# Substitutions in a nanobody directed at the ATP synthase epsilon chain

The surface that this nanobody covers on the ATP synthase epsilon chain of Helicobacter pylori is made mostly of β-strands, with a few residues from adjoining loops. It mixes aliphatic and aromatic side chains with several charged groups, most of them acidic. All structures and outcomes described here are computed predictions, and none has been measured in a laboratory.

Target sequence: MALLKISVVVPEGEVYTGEVKSVVLPGVEGEFGVLYGHSNMITLLQAGVVEIETENQKEHIAINWGYAEVTNERVDILADGAVFIKKGSDDRDDAISRAKKLLEDASSDRLAVSSVLAKIESL

Starting nanobody: QVQLQESGGGLVQAGGSLRLSCAASGRSFNILGMGWYRQAPGKEREFVATIVLERMTYYADSVKGRFTISRDNAKNTVYLQMNSLKPEDTAVYYCAAAEGFRRANGRRPEDVDYWGQGTQVTVSS

The predicted pose of the binder on its target:
Amino acid sequence: MALLKISVVVPEGEVYTGEVKSVVLPGVEGEFGVLYGHSNMITLLQAGVVEIETENQKEHIAINWGYAEVTNERVDILADGAVFIKKGSDDRDDAISRAKKLLEDASSDRLAVSSVLAKIESL
Amino acid sequence: QVQLQESGGGLVQAGGSLRLSCAASGRSFNILGMGWYRQAPGKEREFVATIVLERMTYYADSVKGRFTISRDNAKNTVYLQMNSLKPEDTAVYYCAAAEGFRRANGRRPEDVDYWGQGTQVTVSS
Repeated sequence: MALLKISVVVPEGEVYTGEVKSVVLPGVEGEFGVLYGHSNMITLLQAGVVEIETENQKEHIAINWGYAEVTNERVDILADGAVFIKKGSDDRDDAISRAKKLLEDASSDRLAVSSVLAKIESL
Repeated sequence: QVQLQESGGGLVQAGGSLRLSCAASGRSFNILGMGWYRQAPGKEREFVATIVLERMTYYADSVKGRFTISRDNAKNTVYLQMNSLKPEDTAVYYCAAAEGFRRANGRRPEDVDYWGQGTQVTVSS
């Protein structure tokens, strides 16, 4: 079926770009999923993890906060800071450490941060 | 076409304050990021501050804590409140705007789609 285009951009440049089956976004009112054909919206994102599904593999991008623009065929994320955590990469442990620090610095809510950090640790 | 008009520049004593304004006109409904750059004589144009939508703001380290950017989205007008001014802040200040979502929080001149003509700020010692 049709793939969803995604980009994740921070002030320093592009952290991720690709075509994926689905995206789960950390919206301020809760996580929500996006597939090809989603209605148009711009929404605020909170500290959390963007989960993307490529073929049968899930990949993760930690963000501290930002905006998402969703259209029928794409999701663009404009984040203040982001860390891509690639499964099986040589720098995966370093990426996890950077993601944890990003999320710890982003939130005063210790319970919310703890849940997201536990998710990152299990990757 | 989007046109940017700056105002509020001038001469001020060190330690003083100025407030710059920049109004966007024309087809401005797709301007998500607005900001300010500056250029001193003999130097390259450098980033000062940017604001995306209502909340996402960025400042150069040299102005952080002294300058405040804000925006009136209904008027497509961006403001730069400059406090505790120093002679080093002397420059031509350019309003900048980024069209589209993906370049709106960029901090490089190549991320800018529209430039104003500039307004001179001179800070005397």

Residues are numbered sequentially along each chain, without an antibody numbering scheme. The starting design meets the target through its second and third complementarity-determining regions (CDR2 and CDR3). Each trial modifies the running best and is compared with it.

## 1. Arg55Val

Adding Arg55Val to the binder is predicted to make binding far weaker. In the starting design, this CDR2 arginine lies against the target's Trp65, whereas the valine variant cannot be placed on the target with confidence. A short, branched side chain may be unable to reach across the indole ring as arginine can, although there is no reliable structure to confirm this. Arg55 is retained.

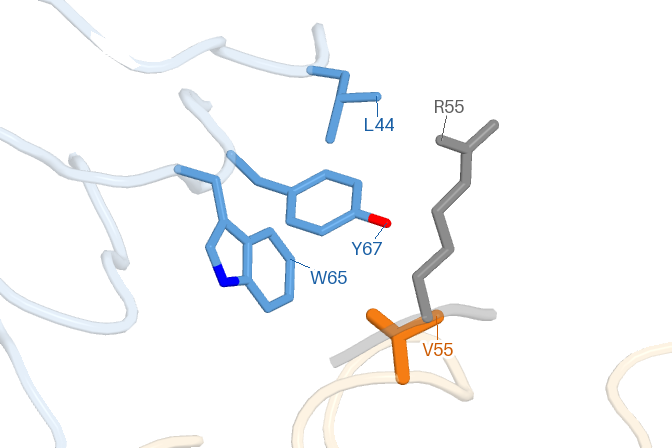
Arg55Val, with the old side chain in gray, the new one in orange and target residues Leu44, Trp65 and Tyr67 in blue. Only one of the repeated predictions is pictured each time, with dashes for its possible hydrogen bonds; the text counts only contacts that most of the models share.

## 2. Phe101Tyr

In the Phe101Tyr variant, the binder's modelled hold on the target is far weaker. Phe101, in CDR3, sits among the target's Tyr67, Ala68, Glu69, Asp76 and Leu78. Tyrosine adds only a hydroxyl, yet no dependable binding geometry emerges. The site may lack room for that group, or may bury it without a suitable hydrogen-bond partner. The starting design remains the running best.

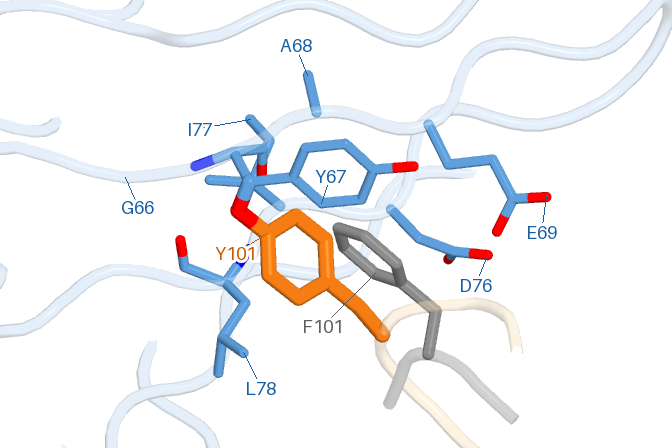
Phe101Tyr among target residues including Tyr67, Ala68, Glu69, Asp76 and Leu78.

## 3. Asn105Leu

Asn105Leu makes predicted binding stronger. The CDR3 asparagine touches the target's Pro11 and Leu78 and forms a hydrogen bond to the backbone of Ala79. Leucine gives up that bond but keeps both packing partners and adds the target's Val9 and Val10. Elsewhere, binder Met56 gains contact with target Gly66, and binder Arg107 loses its salt bridge to target Glu12. Because the leucine's neighbours are all nonpolar, covering them more fully probably outweighs the lost polar interactions. The substitution is carried forward.

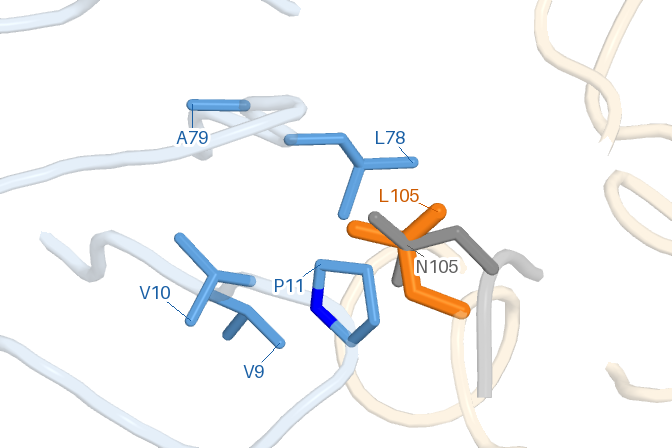
Asn105Leu beside target residues Val9, Val10, Pro11, Leu78 and Ala79.

## 4. Phe101Leu

Phe101Leu amounts to a large downgrade in computed binding. With the aromatic ring removed from its site between the target's Tyr67, Glu69, Asp76 and Leu78, the nanobody has no well-defined position. Leucine is still hydrophobic but is smaller and not flat, which suggests that this version of the binder depends on the packing the ring supplies. The running best is unchanged.

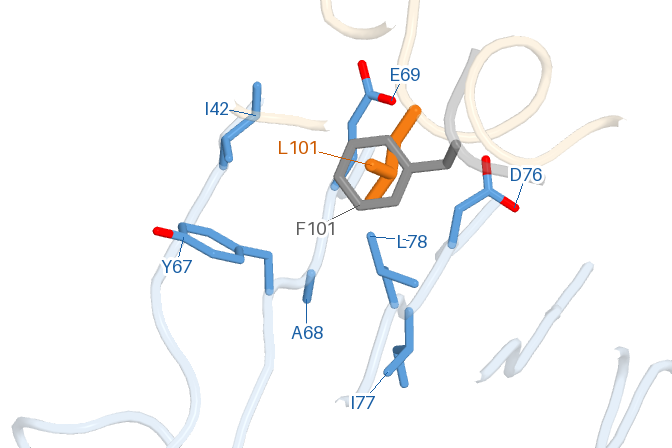
Phe101Leu with nearby target residues, including Ile42, Tyr67, Glu69, Asp76 and Leu78.

## 5. Leu32Tyr + Phe101Leu

Against the running best, the Leu32Tyr + Phe101Leu variant wins on predicted affinity by a wide margin. Leu32, in CDR1, has no consistent contact with the target, but tyrosine reaches the target's Ile42 and Glu69 and forms a hydrogen bond to the latter. Binder Leu101 now touches the same residues that phenylalanine did. In CDR2, Val52 gains the target's Tyr67 and Leu53 gains its Ile42, while a few other contacts lapse, including that of binder Leu105 with target Val10.

This variant differs from that of trial 4 only at position 32, so the tyrosine accounts for the reversal. It plausibly provides an additional anchor that lets leucine settle into the neighbouring site. Whether leucine is itself preferable at 101 remains open, since Tyr32 is not tested with Phe101. Both substitutions are carried forward.

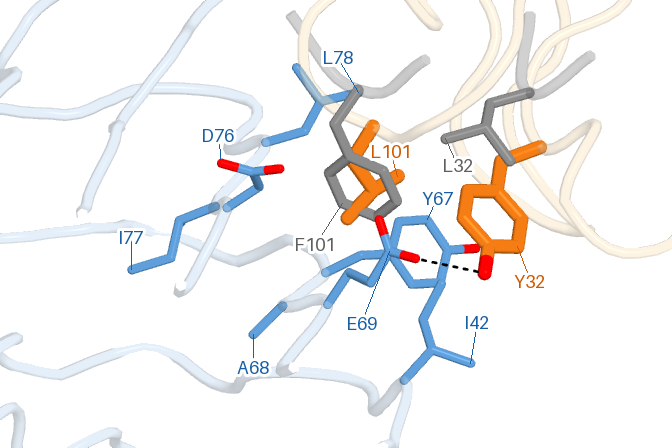
Leu32Tyr + Phe101Leu with target residues including Ile42, Tyr67, Glu69, Asp76 and Leu78.

## 6. Leu53Val

Adding Leu53Val to the binder is expected to leave binding about the same. The CDR2 leucine touches both Ile42 and Tyr67 of the target, and the shorter valine keeps only Tyr67. Binder Val52 also loses the target's Tyr67, while binder Met56 regains its Gly66. The contact with Ile42 appears dispensable at this position, perhaps because binder Tyr32 also covers that residue. The running best keeps Leu53.

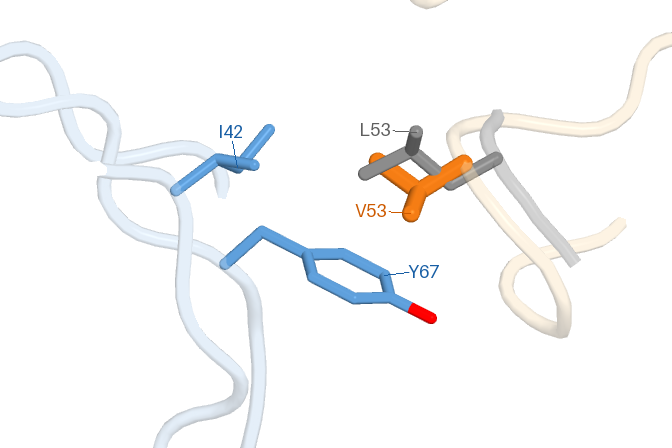
Leu53Val next to target residues Ile42 and Tyr67.

## 7. Leu101Ile

In the Leu101Ile variant, the binder's predicted hold on the target is weaker. Isoleucine retains the target's Glu69, Asp76 and Leu78 but loses Tyr67 and Ala68. Binder Val52 and Leu53 also shed contacts, and gains at binder Tyr58 and Leu105 do not compensate. The two side chains are isomers, so shape is the likely cause: branching next to the backbone may prevent isoleucine from filling the part of the site nearest Tyr67. Leu101 stays.

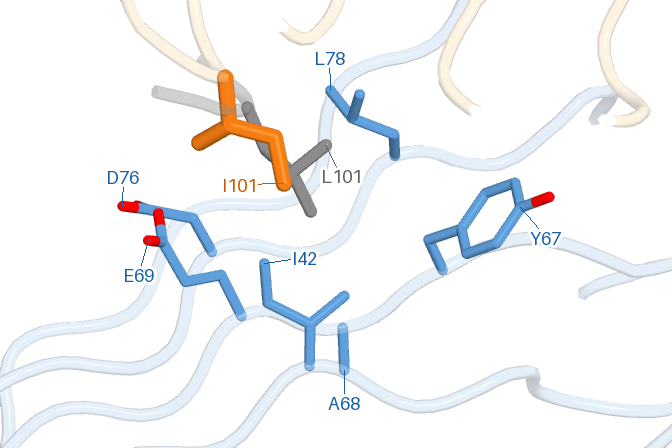
Leu101Ile amid target residues Ile42, Tyr67, Ala68, Glu69, Asp76 and Leu78.

## 8. Phe29Ser

Phe29Ser makes little difference to modelled binding. Neither side chain at this CDR1 position engages the target steadily, and the only new interaction is a backbone hydrogen bond between binder Val52 and target Tyr67. Tolerance of so large a change in size and polarity is consistent with a position outside the interface. The substitution is not carried forward.

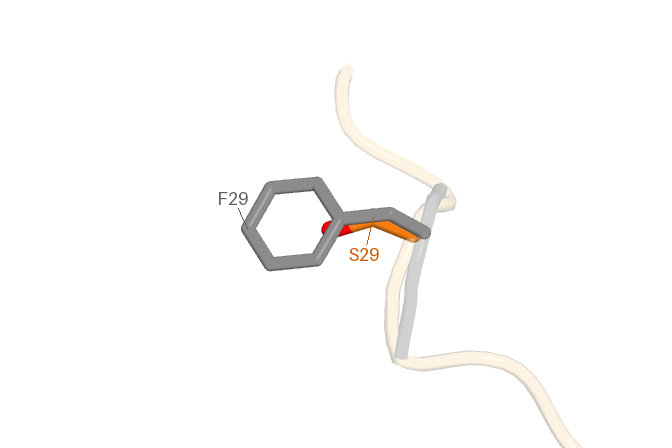
Phe29Ser, with no target residue near enough to be drawn.

## 9. Tyr58Asp

Tyr58Asp represents a severe downgrade in predicted binding. The CDR2 tyrosine rests on the target's Pro11 and forms a hydrogen bond to its Asp80, whereas aspartate makes no lasting contact. Besides removing the ring, the substitution places a negative charge near an acidic target residue, which is probably unfavorable. New contacts from binder Met56 to target Asp80 and from binder Arg102 to target Arg74 do not offset the loss, and Tyr58 is retained.

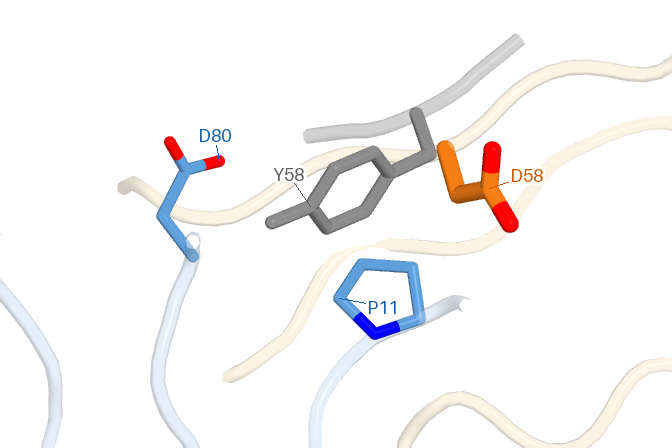
Tyr58Asp with target residues Pro11 and Asp80.

## 10. Arg102Lys

Against the running best, the Arg102Lys variant loses heavily on computed affinity. The CDR3 arginine lies against the target's Ser7 and Asp76, despite the nearby positive charge of target Arg74. Lysine only grazes the target's Val9 and Leu78. Binder Leu105 gains some packing, but binder Val52 and Leu53 lose target Tyr67 and Ile42, respectively. Since the charge is conserved, arginine's reach and flat guanidinium group seem to be what matter. Arg102 is kept.

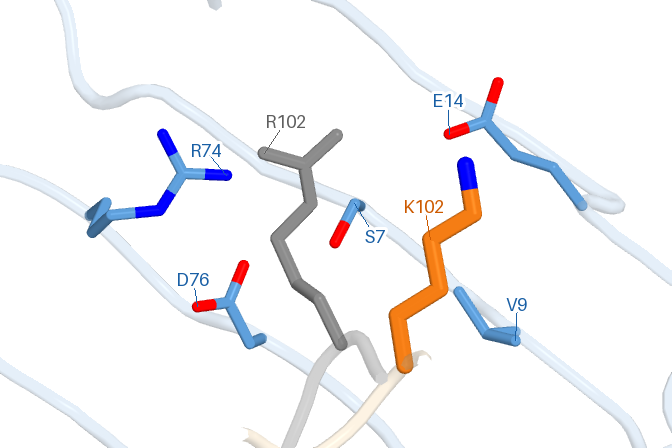
Arg102Lys with target residues Ser7, Val9, Glu14, Arg74 and Asp76.

## 11. Leu53Thr + Met56Leu

Adding Leu53Thr + Met56Leu to the binder is predicted to weaken binding greatly. In the running best, Leu53 covers the target's Ile42 and Tyr67, and Met56 spans its Trp65, Tyr67, Leu78 and Ala79. The double variant yields no trustworthy arrangement of the complex. Threonine brings a hydroxyl to a largely nonpolar patch, and leucine replaces a flexible chain with a branched one. Either could be responsible, and neither is adopted.

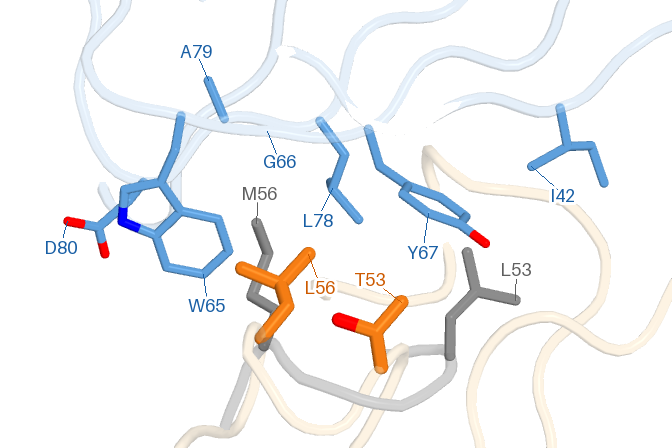
Leu53Thr + Met56Leu with target residues including Ile42, Trp65, Tyr67, Leu78 and Ala79.

## 12. Leu53Phe + Met56Leu

In the Leu53Phe + Met56Leu variant, the binder's computed hold is far weaker. Phe53 preserves the contacts with the target's Ile42 and Tyr67. Leu56 keeps the target's Trp65 and Leu78, but exchanges Tyr67 and Ala79 for Asp80. The backbone hydrogen bond between binder Arg55 and target Tyr67 disappears, as does the bond between binder Tyr58 and target Asp80, although binder Leu101 gains a backbone bond with target Glu69.

Met56Leu is common to this trial and the previous one, which suggests that methionine's unbranched chain fits this site better. It is not tested alone, however, so position 53 may share the blame. The running best stands.

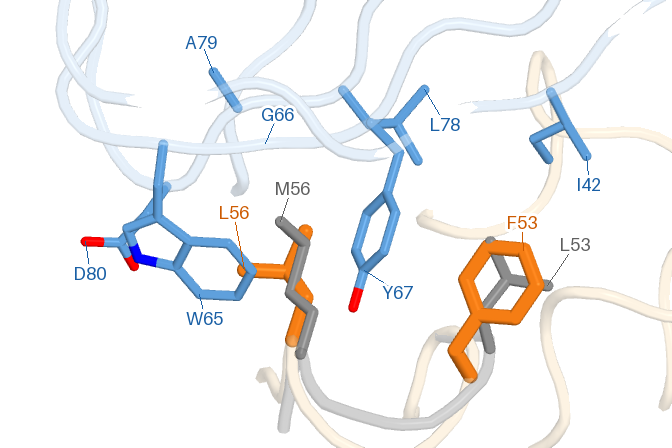
Leu53Phe + Met56Leu with target residues including Ile42, Trp65, Tyr67, Leu78 and Asp80.

## 13. Asp113Ala

Asp113Ala makes predicted binding stronger. Neither residue at this CDR3 position has a persistent contact with the target, and the only interface change is that binder Val52 no longer touches target Tyr67. The contacts therefore do not explain the gain. Removing a negative charge might ease the approach to an acidic surface or alter the loop's conformation, but both ideas are conjecture. The substitution is carried forward.

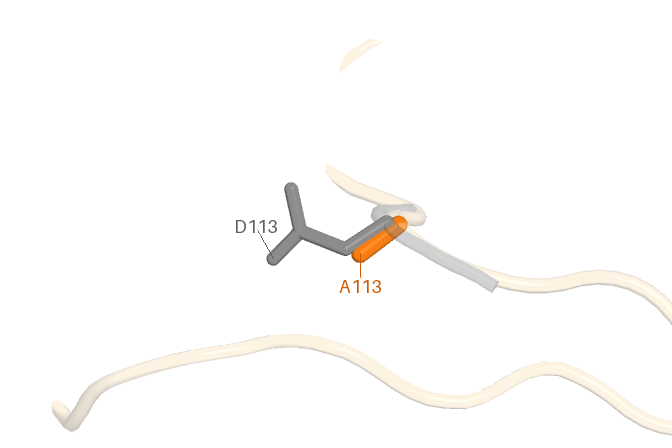
Asp113Ala, with no target residue close enough to appear.

## 14. Val52Ala

Val52Ala is a downgrade in modelled binding. The CDR2 valine sits against the target's Leu78, while alanine makes only glancing contact with that residue and Tyr67. Binder Met56 picks up target Asp80 without making up the difference. Removing the two methyl groups probably loosens the packing around Leu78, so Val52 is retained.

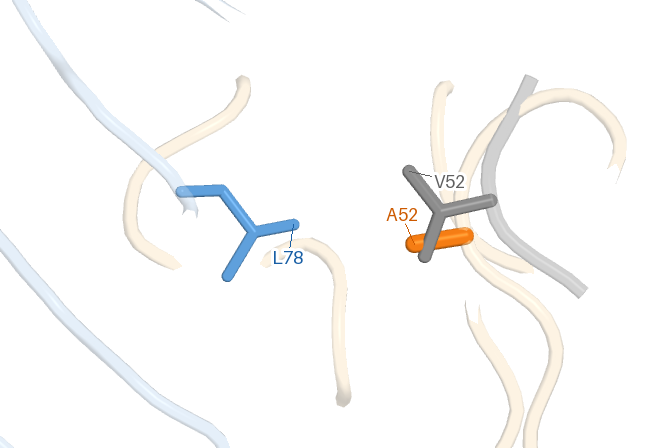
Val52Ala beside target residue Leu78.

## 15. Tyr58Phe

Against the running best, the Tyr58Phe variant loses on predicted affinity. Phenylalanine still rests on the target's Pro11 but lacks the hydroxyl that bonds to its Asp80. Binder Arg55 also loses target Leu44, while binder Arg107 gains a hydrogen bond to the backbone of target Pro11. Taken with the larger loss on substituting aspartate, this suggests that the ring and the hydroxyl each contribute. Tyr58 stays.

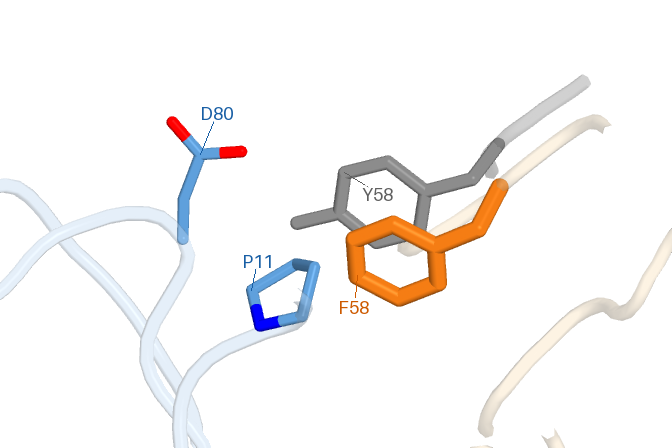
Tyr58Phe alongside target residues Pro11 and Asp80.

## The best design and what the target favors

The best design overall is that of trial 13, which carries Leu32Tyr + Phe101Leu + Asn105Leu + Asp113Ala and is predicted to bind far better than the starting nanobody. Its interface is modelled with confidence.

Final sequence: QVQLQESGGGLVQAGGSLRLSCAASGRSFNIYGMGWYRQAPGKEREFVATIVLERMTYYADSVKGRFTISRDNAKNTVYLQMNSLKPEDTAVYYCAAAEGLRRALGRRPEDVAYWGQGTQVTVSS

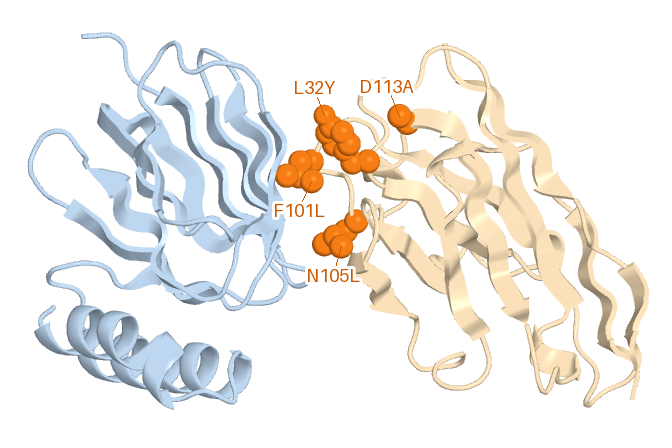
The whole final complex, with the target in pale blue, the binder in pale orange and the side chains that differ from the start as orange spheres.

The predictions favor a binder that packs closely around the target's Tyr67 and Leu78, using valine at position 52, leucine at 101 and probably methionine at 56. Leucine suits position 105 better than asparagine, in keeping with the nonpolar surface around target Pro11. Tyrosines are favored at binder positions 32 and 58, where each combines ring packing with a hydrogen bond to an acidic target residue, Glu69 and Asp80 respectively. Arginine is preferred to valine at 55 and to lysine at 102, and alanine to aspartate at 113, the last for no evident structural reason.

The same predictions argue against shortening the side chains at 52 and 55, removing the hydroxyl or introducing an acid at 58, and pairing Met56Leu with threonine or phenylalanine at 53. Position 29 tolerates serine and position 53 tolerates valine, but position 101 is sensitive to both shape and context: tyrosine and isoleucine fare worse in the backgrounds tested, and leucine succeeds only when accompanied by Tyr32.